# Reading an antibody interface with a mycobacterial DNA repair protein

The starting design is an antibody Fv set against an HhH-GPD family base excision DNA repair protein from Mycobacterium, possibly a single domain of it.

Target: MWPAGEPDGNELLRRLKGLPGFGEQKARIFLALLGKQYGVTPKGWQVAAGEFGQPGTYLSVADIVDAGSLGQVRSHKRQRKAAAKAEGKAPT

Starting design: VH: QVQLQQPGAELVKPGASVKMSCKASGYTSIYGRVTWVKQRPGQGLEWIGDILELIGLINYNEKFKSKATLTVDTSSSTAYMQLRSLTSEDSAVYYCARFFPWDEFTFSPKIYWGQGTSVTVSS VL: DIVLTQSPVSLAVSLGQRATISCRASESYTYSSPILFYWYQQKPGQAPKLLIYRASNLASGIPARFSGSGSRTDFTLTIHPVEADDVATYYCQQKYDGRLTFGGGTKLEIK

Modelled complex:
């Protein structure tokens, strides 16, 4: 029996994590993109996307809506990359 | 430049089915949403449904759930819509549109429209 | 589903004057960030053309005399000054909860 009803956010996250090159963080960012910019908002999508599903943040491409938010997201990514390099880890 | 190619016209008989294509040229991306829109002569735009290529997720307008079937072939960058049990009410122009919520260079959405397929259902 | 109600159904505006087109949504988009609200222009025999995205952002290649505003349930497309090339039908469009809805359209004519 195929699941009744629409897939929820956790199911979409699971499907995304099954794609080639999609780790946990990339899948959560894409789920946030689906909700925030595609209007794909199944039950629980914000929680399933973790920090990236929170409104009013500037953490990923899902939050880019203008030049200001672009700059904030780029600044965040640079800070995360620099922090990961200082710890000897690949940036996420 | 990205272009969406649709057949210009389809002449079909009542009760039959028609399958029309929407082929993208000039790019390859798995992050697109393909949207289908109906417009009868002299009337407004009506959403049929859309399909997200990456995960195959389809959303239908309830009015069209029993009428339309949406598919994609990502290897050829072609989306398809099949309309079944055709009646005169299905005579319309059918547009496809490909929506990208994010463009790497402008960080704005990109939407590309096909020129439309004119379907005529004649007895 | 969210219903988009456009007003007026048609309007005639003199060259150089202001055209104002309203679109009212039956429900608010308080969950959506960004607001997934768009304006399109369509001329006879042509596909729609994107004018405004995310309620107020001018699409690439669109003249600055087009502007969009609004939030929640009330949205406005403004054309000022109106030019002959603006004779067309204008549609609002939204996406919410996986559903996409168009407004009924507004025909703009030159008076």
């Amino acid at each position: 029996m195929w699941p009744a009803g629409e897939p929820d956010g956790n199911e979409l996250l699971r499907r995304l994590k099954g794609l080639p090159g999609f780790g946990e963080q990339k899948a959560r960012i894409f789920l946030a993109l689906l909700g925030k910019q595609y209007g794909v908002t199944p039950k629980g999508w914000q929680v399933a996307a973790g920090e990236f599903g929170q409104p009013g943040t500037y953490l990923s491409v899902a939050d880019i809506v203008d030049a200001g938010s672009l700059g904030q997201v780029r600044s965040h990514k640079r800070q995360r990359k620099a922090a990961a390099k200082a710890e000897g880890k690949a940036p996420t | 430049q990205v272009q969406l190619q649709q057949p210009g016209a389809e002449l079909v008989k009542p009760g039959a089915s028609v399958k029309m294509s929407c082929k993208a040229s000039g790019y390859t991306s798995i992050y697109g949403r393909v949207t289908w829109v109906k417009q009868r002569p002299g009337q407004g735009l009506e959403w049929i449904g859309d399909i997200l290529e990456l995960i195959g997720l389809i959303n239908y307008n309830e009015k069209f759930k029993s009428k339309a079937t949406l598919t994609v072939d990502t290897s050829s960058s072609t989306a398809y819509m099949q309309l079944r049990s055709l009646t005169s009410e299905d005579s319309a122009v059918y547009y496809c549109a490909r929506f990208f919520p994010w463009d790497e260079f402008t960080f704005s959405p990109k939407i590309y429209w096909g020129q439309g397929t004119s379907v005529t259902v004649s007895s | 589903d969210i219903v988009l109600t456009q007003s007026p159904v048609s309007l005639a505006v003199s060259l150089g004057q202001r055209a104002t087109i309203s679109c009212r949504a039956s429900e608010s988009y308080t969950y959506s960030s960004p607001i997934l609200f768009y304006w399109y222009q369509q001329k006879p025999g042509q596909a729609p053309k994107l004018l405004i995205y995310r309620a107020s952002n001018l699409a690439s290649g669109i003249p600055a005399r087009f502007s969009g505003s609004g939030s929640r349930t009330d949205f406005t497309l403004t054309i000022h000054p109106v030019e002959a090339d603006d004779v067309a039908t204008y549609y609002c469009q939204q996406k919410y909860d996986g559903r996409l809805t168009f407004g009924g359209g507004t025909k703009l004519e030159i008076k």

Numbering is sequential along each chain. Binder residues carry VH or VL, and unlabelled residues are the target's.

VH Y31, R33, L52, F99 and P101 gather around Y38, while VL loops meet K36 through T41. VH L54 lies against L19 and F30, and VH W102 and F107 reach I64.

Every structure here, and every gain, loss or neutral effect, is a computational estimate rather than a measurement. Each candidate is compared with its parent, the best design so far.

## 1. VH position 57

The change is L to F at VH position 57, in CDR-H2, where leucine only grazes P7 and V40. Predicted binding is greatly improved, and this candidate becomes the parent.

The phenylalanine packs against P7, L12, V40 and P42, probably filling a nonpolar patch that leucine could not span. Nearby, VH I55 gains contact with R15, and VH L52 trades Y38 for V40.

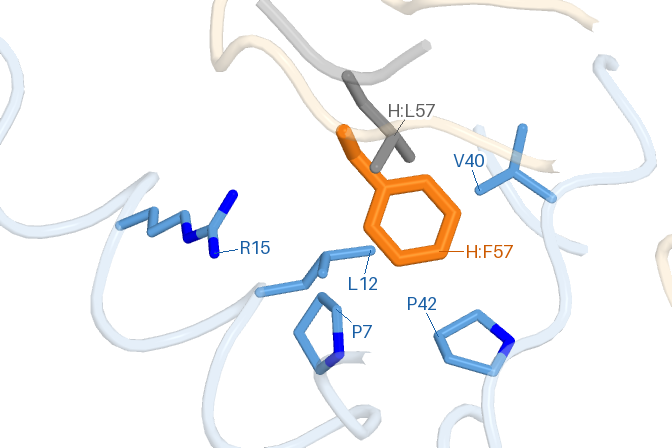
L to F at VH position 57 near P7, L12, R15, V40 and P42, with the old side chain gray, the new one orange and target residues blue. Dashes in these pictures mark polar contacts in a single prediction; some don't hold up in repeat predictions, and the text doesn't count them.

## 2. VH positions 101 and 107

Two CDR-H3 changes come together: P to I at VH position 101 and F to H at VH position 107. The proline touches Q37 and Y38; the phenylalanine covers I64 through A67, plus L70. Predicted binding is sharply reduced.

No reliable pose emerges. Lost loop rigidity or a more polar ring could each be responsible.

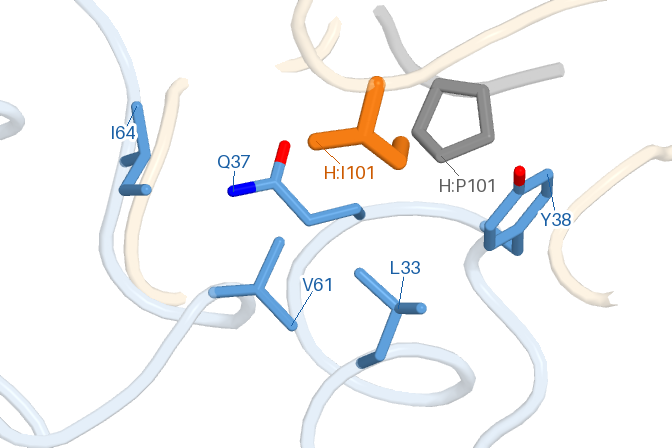
P to I at VH position 101, with L33, Q37, Y38, V61 and I64.

## 3. VL position 38

This candidate changes Y to D at VL position 38, whose tyrosine has no consistent contact with the target. Predicted binding is essentially unchanged, and the parent stays.

Aspartate makes no lasting contact either, which likely explains why so different a side chain is tolerated.

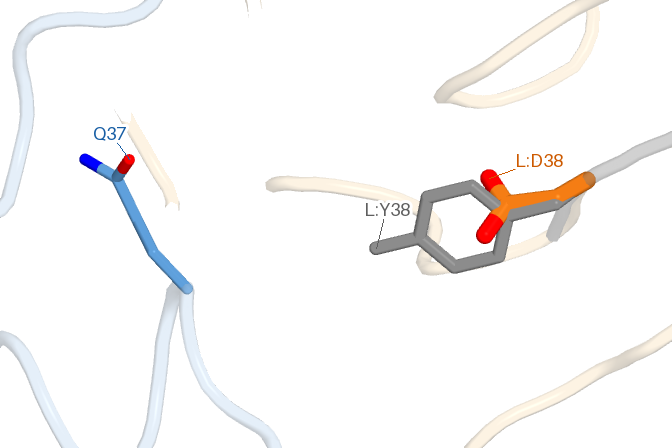
Y to D at VL position 38, with Q37.

## 4. VH position 99

Here the change is F to K at VH position 99, replacing a CDR-H3 ring that rests on Y38. The result is strongly reduced predicted binding.

The complex cannot be placed with confidence. A flexible, charged lysine is plausibly a poor substitute for a flat nonpolar surface against tyrosine.

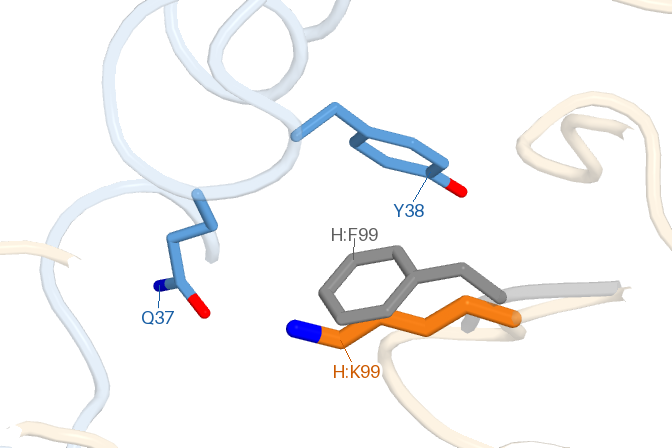
F to K at VH position 99, laid onto the parent's pose, with Q37 and Y38.

## 5. VH position 56 and VL position 36

G to V at VH position 56 is paired with L to R at VL position 36. The glycine brushes R15, and the leucine lies against Q37. Together they leave predicted binding much reduced.

There is no dependable pose to inspect. Valine restricts the backbone and arginine adds length and charge, but their effects cannot be separated.

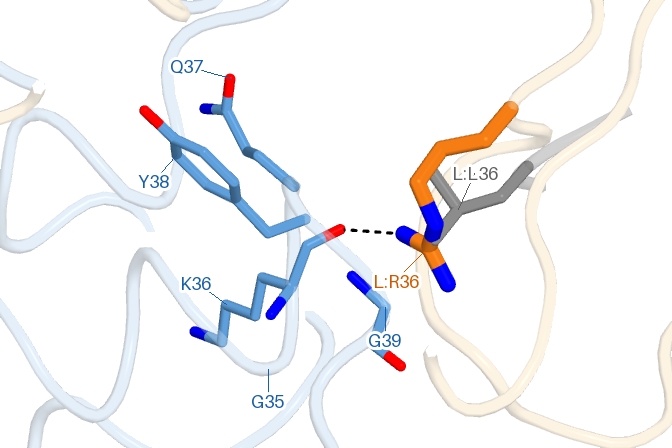
L to R at VL position 36, with G35, K36, Q37, Y38 and G39.

## 6. VH position 99 and VL position 54

The changes are F to V at VH position 99, beside Y38, and R to M at VL position 54, where arginine contacts V65 and hydrogen-bonds to its backbone. Predicted binding is heavily reduced.

Valine scarcely reaches Y38. Methionine touches Q37 and V65 without the hydrogen bond, and the pose shifts, separating VH F57 from L12. Either change could contribute.

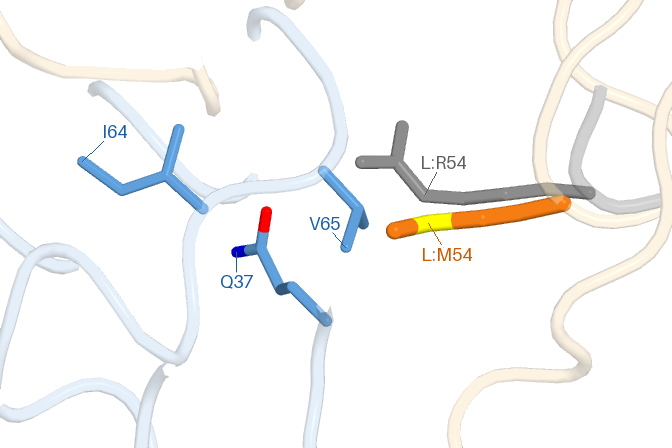
R to M at VL position 54, with Q37, I64 and V65.

## 7. VH position 33 and VL position 98

This candidate combines R to T at VH position 33 with G to E at VL position 98. The arginine lies against Y38 and hydrogen-bonds to its backbone, while the glycine's backbone bonds to T41. The pair greatly reduces predicted binding.

Threonine still touches Y38, and glutamate meets T41 and P42, but both hydrogen bonds vanish. Packing apparently fails to replace them.

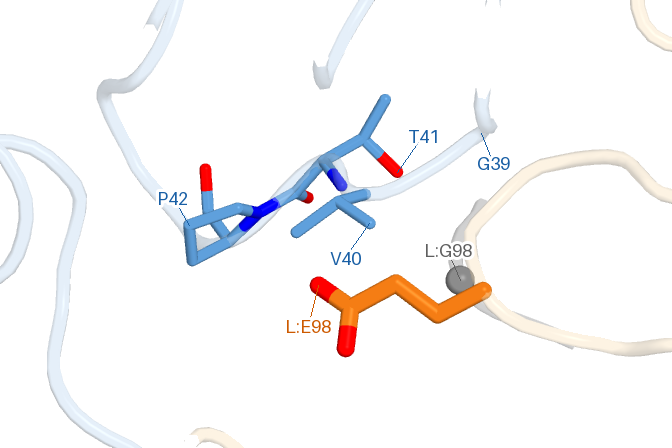
G to E at VL position 98, with G39, V40, T41 and P42.

## 8. VH position 101

P to I at VH position 101 now appears alone, replacing the proline against Q37 and Y38. Predicted binding is again far below the parent's.

In a shifted pose, isoleucine contacts F30, L33 and Y38, while VH Y31 and R33 lose their hydrogen bonds to Y38. Proline probably holds the loop in a shape that supports those bonds. This change could suffice to explain candidate 2.

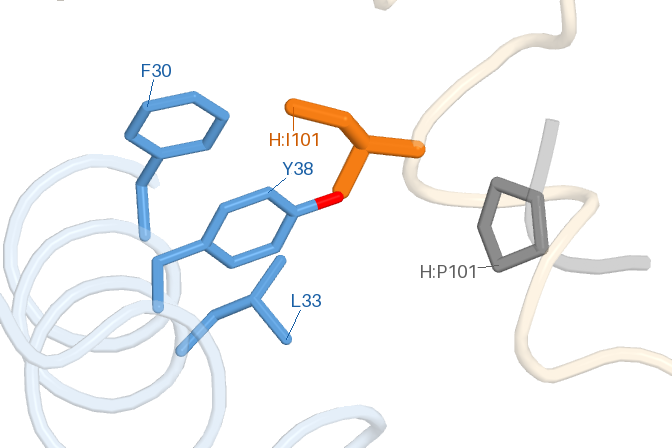
P to I at VH position 101, with the parent laid onto the new pose, near F30, L33 and Y38.

## 9. VH position 99

The ring against Y38 changes from F to H at VH position 99. A large reduction in predicted binding follows.

Histidine still packs on Y38 and adds a hydrogen bond through its own backbone, but VH L52 loses V40 and VH I55 loses L12. With the lysine and valine results, this suggests a need for a ring that is both large and nonpolar.

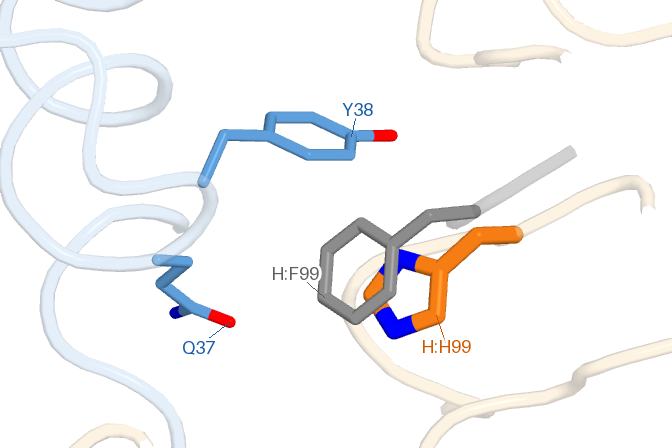
F to H at VH position 99, with Q37 and Y38.

## 10. VH position 52

The change is L to M at VH position 52, a CDR-H2 residue touching L34 and V40. Predicted binding is markedly reduced.

Methionine keeps L34 but exchanges V40 for Y38, and VH I55 loses R15 and L16. Both side chains are hydrophobic, so leucine's branched shape may be what fits.

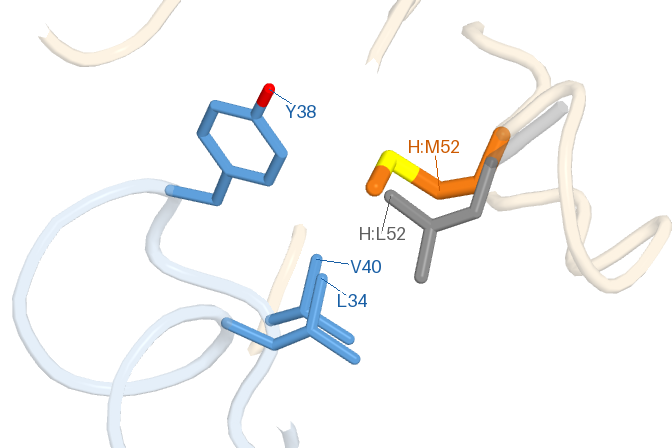
L to M at VH position 52, with L34, Y38 and V40.

## 11. VH position 54 and VL position 34

L to W at VH position 54 accompanies P to W at VL position 34. The leucine contacts L19 and F30; the proline contacts K36, Q37 and V65. This combination sharply reduces predicted binding.

No trustworthy pose results. Tryptophan may be too bulky for either site, or both.

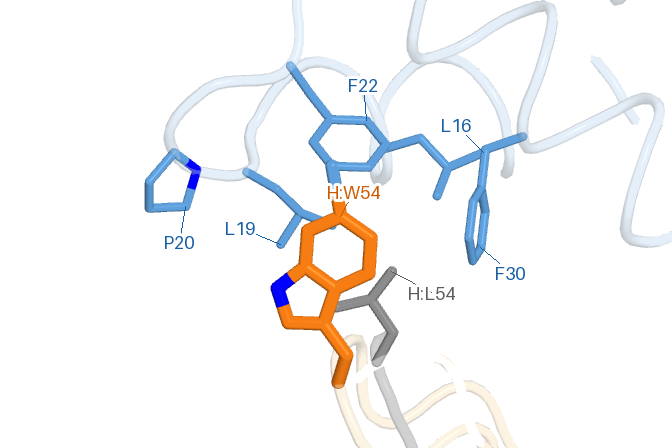
L to W at VH position 54, with L16, L19, P20, F22 and F30.

## 12. VL position 36

Next is L to V at VL position 36, the CDR-L1 residue against Q37. Predicted binding is greatly reduced.

The shorter valine has no stable target contact. The pose shifts, and VH L52 and I55 lose V40 and L12, respectively. Leucine's reach seems to help seat the whole Fv.

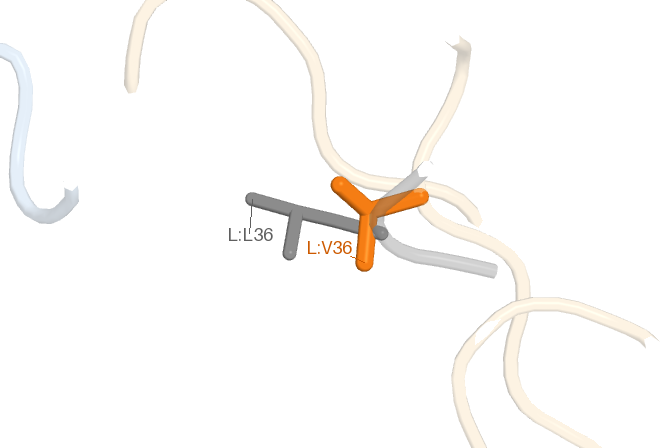
L to V at VL position 36, with the parent laid onto the new pose and no target residue close enough to draw.

## 13. VH position 102 and VL position 33

The changes are W to N at VH position 102, which in the parent touches V61, and S to T at VL position 33, which skims K36. Predicted binding is improved, and both changes pass into the new parent.

Asparagine hydrogen-bonds to the backbone of I64, while threonine still only skims K36. A small polar side chain may suit this target loop, although neither change is tested alone.

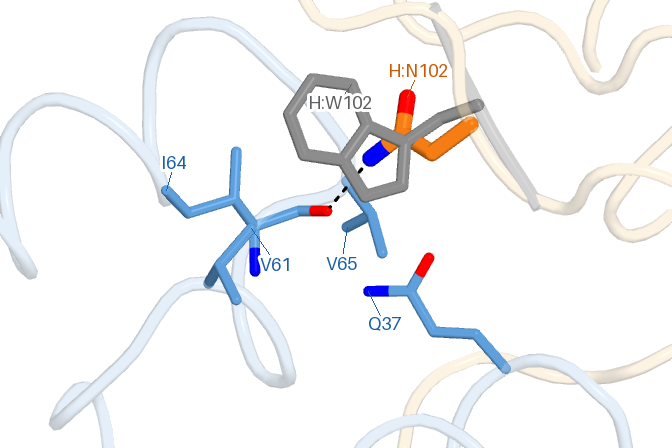
W to N at VH position 102, with Q37, V61, I64 and V65.

## 14. VH position 52 and VL position 95

L to V at VH position 52, against L34 and V40, comes with K to T at VL position 95, against G39 from CDR-L3. Relative to the new parent, predicted binding is much reduced.

Valine keeps the same partners, and threonine only lightly meets Y38 and G39. Shorter side chains may pack more loosely, but the contacts do not fully explain the loss.

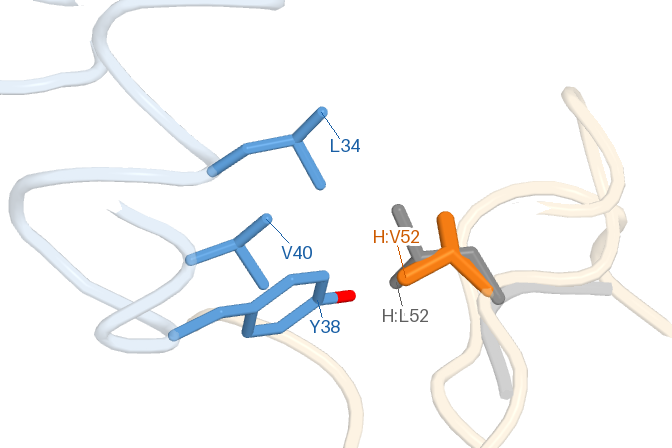
L to V at VH position 52, with L34, Y38 and V40.

## 15. VH position 57 and VL position 95

F to V at VH position 57 joins K to T at VL position 95. The phenylalanine spans P7, L12, V40 and P42, and the lysine touches G39. Predicted binding is strongly reduced.

Valine retains P7 and L12 but misses V40 and P42, consistent with this patch favoring a larger residue. Threonine keeps G39, yet it is shared with candidate 14 and could contribute to both losses.

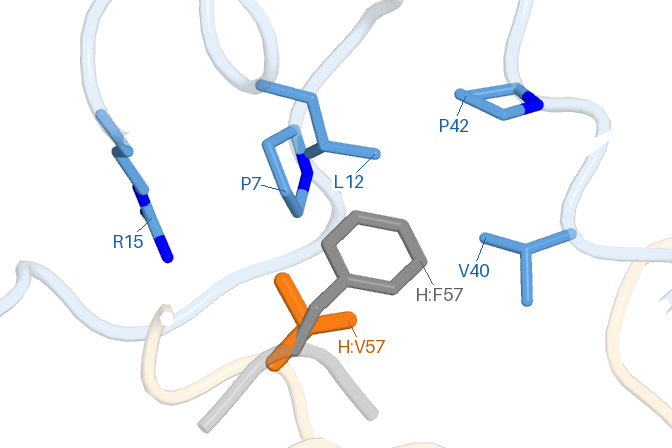
F to V at VH position 57, with P7, L12, R15, V40 and P42.

## 16. VH positions 31 and 101

Y to I at VH position 31 is combined with P to T at VH position 101. The tyrosine touches F30 and bonds through its backbone to Y38; the proline meets Q37 and Y38. The outcome is far weaker predicted binding.

Isoleucine keeps F30 but loses the hydrogen bond. Threonine touches Y38 and bonds to it through its own backbone, but leaves Q37. Losing proline may again matter, though blame cannot be divided.

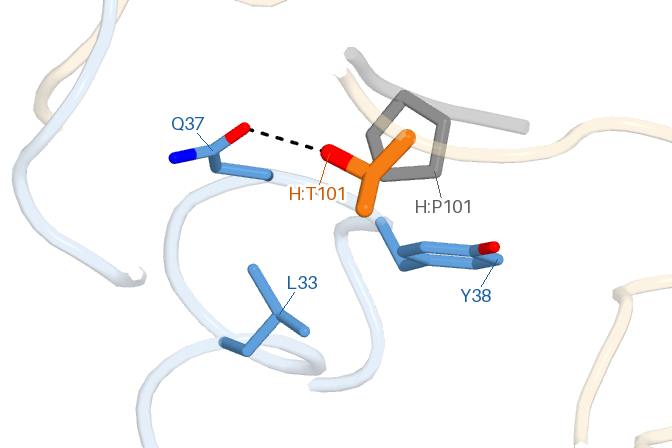
P to T at VH position 101, with L33, Q37 and Y38.

## The resulting design

Candidate 13 is the best overall, carrying VH F57, VH N102 and VL T33. Its predicted binding is greatly improved over the start. The interface is confidently modelled and includes a salt bridge from framework residue VH K65 to E6.

Final design: VH: QVQLQQPGAELVKPGASVKMSCKASGYTSIYGRVTWVKQRPGQGLEWIGDILELIGFINYNEKFKSKATLTVDTSSSTAYMQLRSLTSEDSAVYYCARFFPNDEFTFSPKIYWGQGTSVTVSS VL: DIVLTQSPVSLAVSLGQRATISCRASESYTYSTPILFYWYQQKPGQAPKLLIYRASNLASGIPARFSGSGSRTDFTLTIHPVEADDVATYYCQQKYDGRLTFGGGTKLEIK

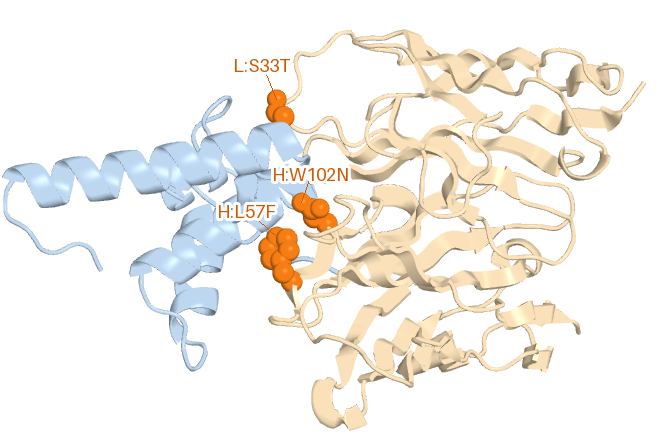
The whole final complex, with the target pale blue, the binder pale orange and side chains that differ from the start as orange spheres.

## What this target wants

The predictions favor a large nonpolar ring at VH position 57, covering P7, L12, V40 and P42. Around Q37 and Y38 they favor phenylalanine at VH position 99, proline at VH position 101 and leucine at VL position 36. Leucine at VH position 52 suits L34 and V40.

Evidence from paired changes is less certain. It supports asparagine at VH position 102 facing the I64 backbone, and keeping the hydrogen bonds from VH Y31 and R33 to Y38, VL R54 to V65 and VL G98 to T41.

The predictions argue against charge or polarity at VH position 99, shortening side chains that just reach the target, and placing tryptophan at both VH position 54 and VL position 34. New contacts deserve caution when they displace the existing fit around Y38 and CDR-H2.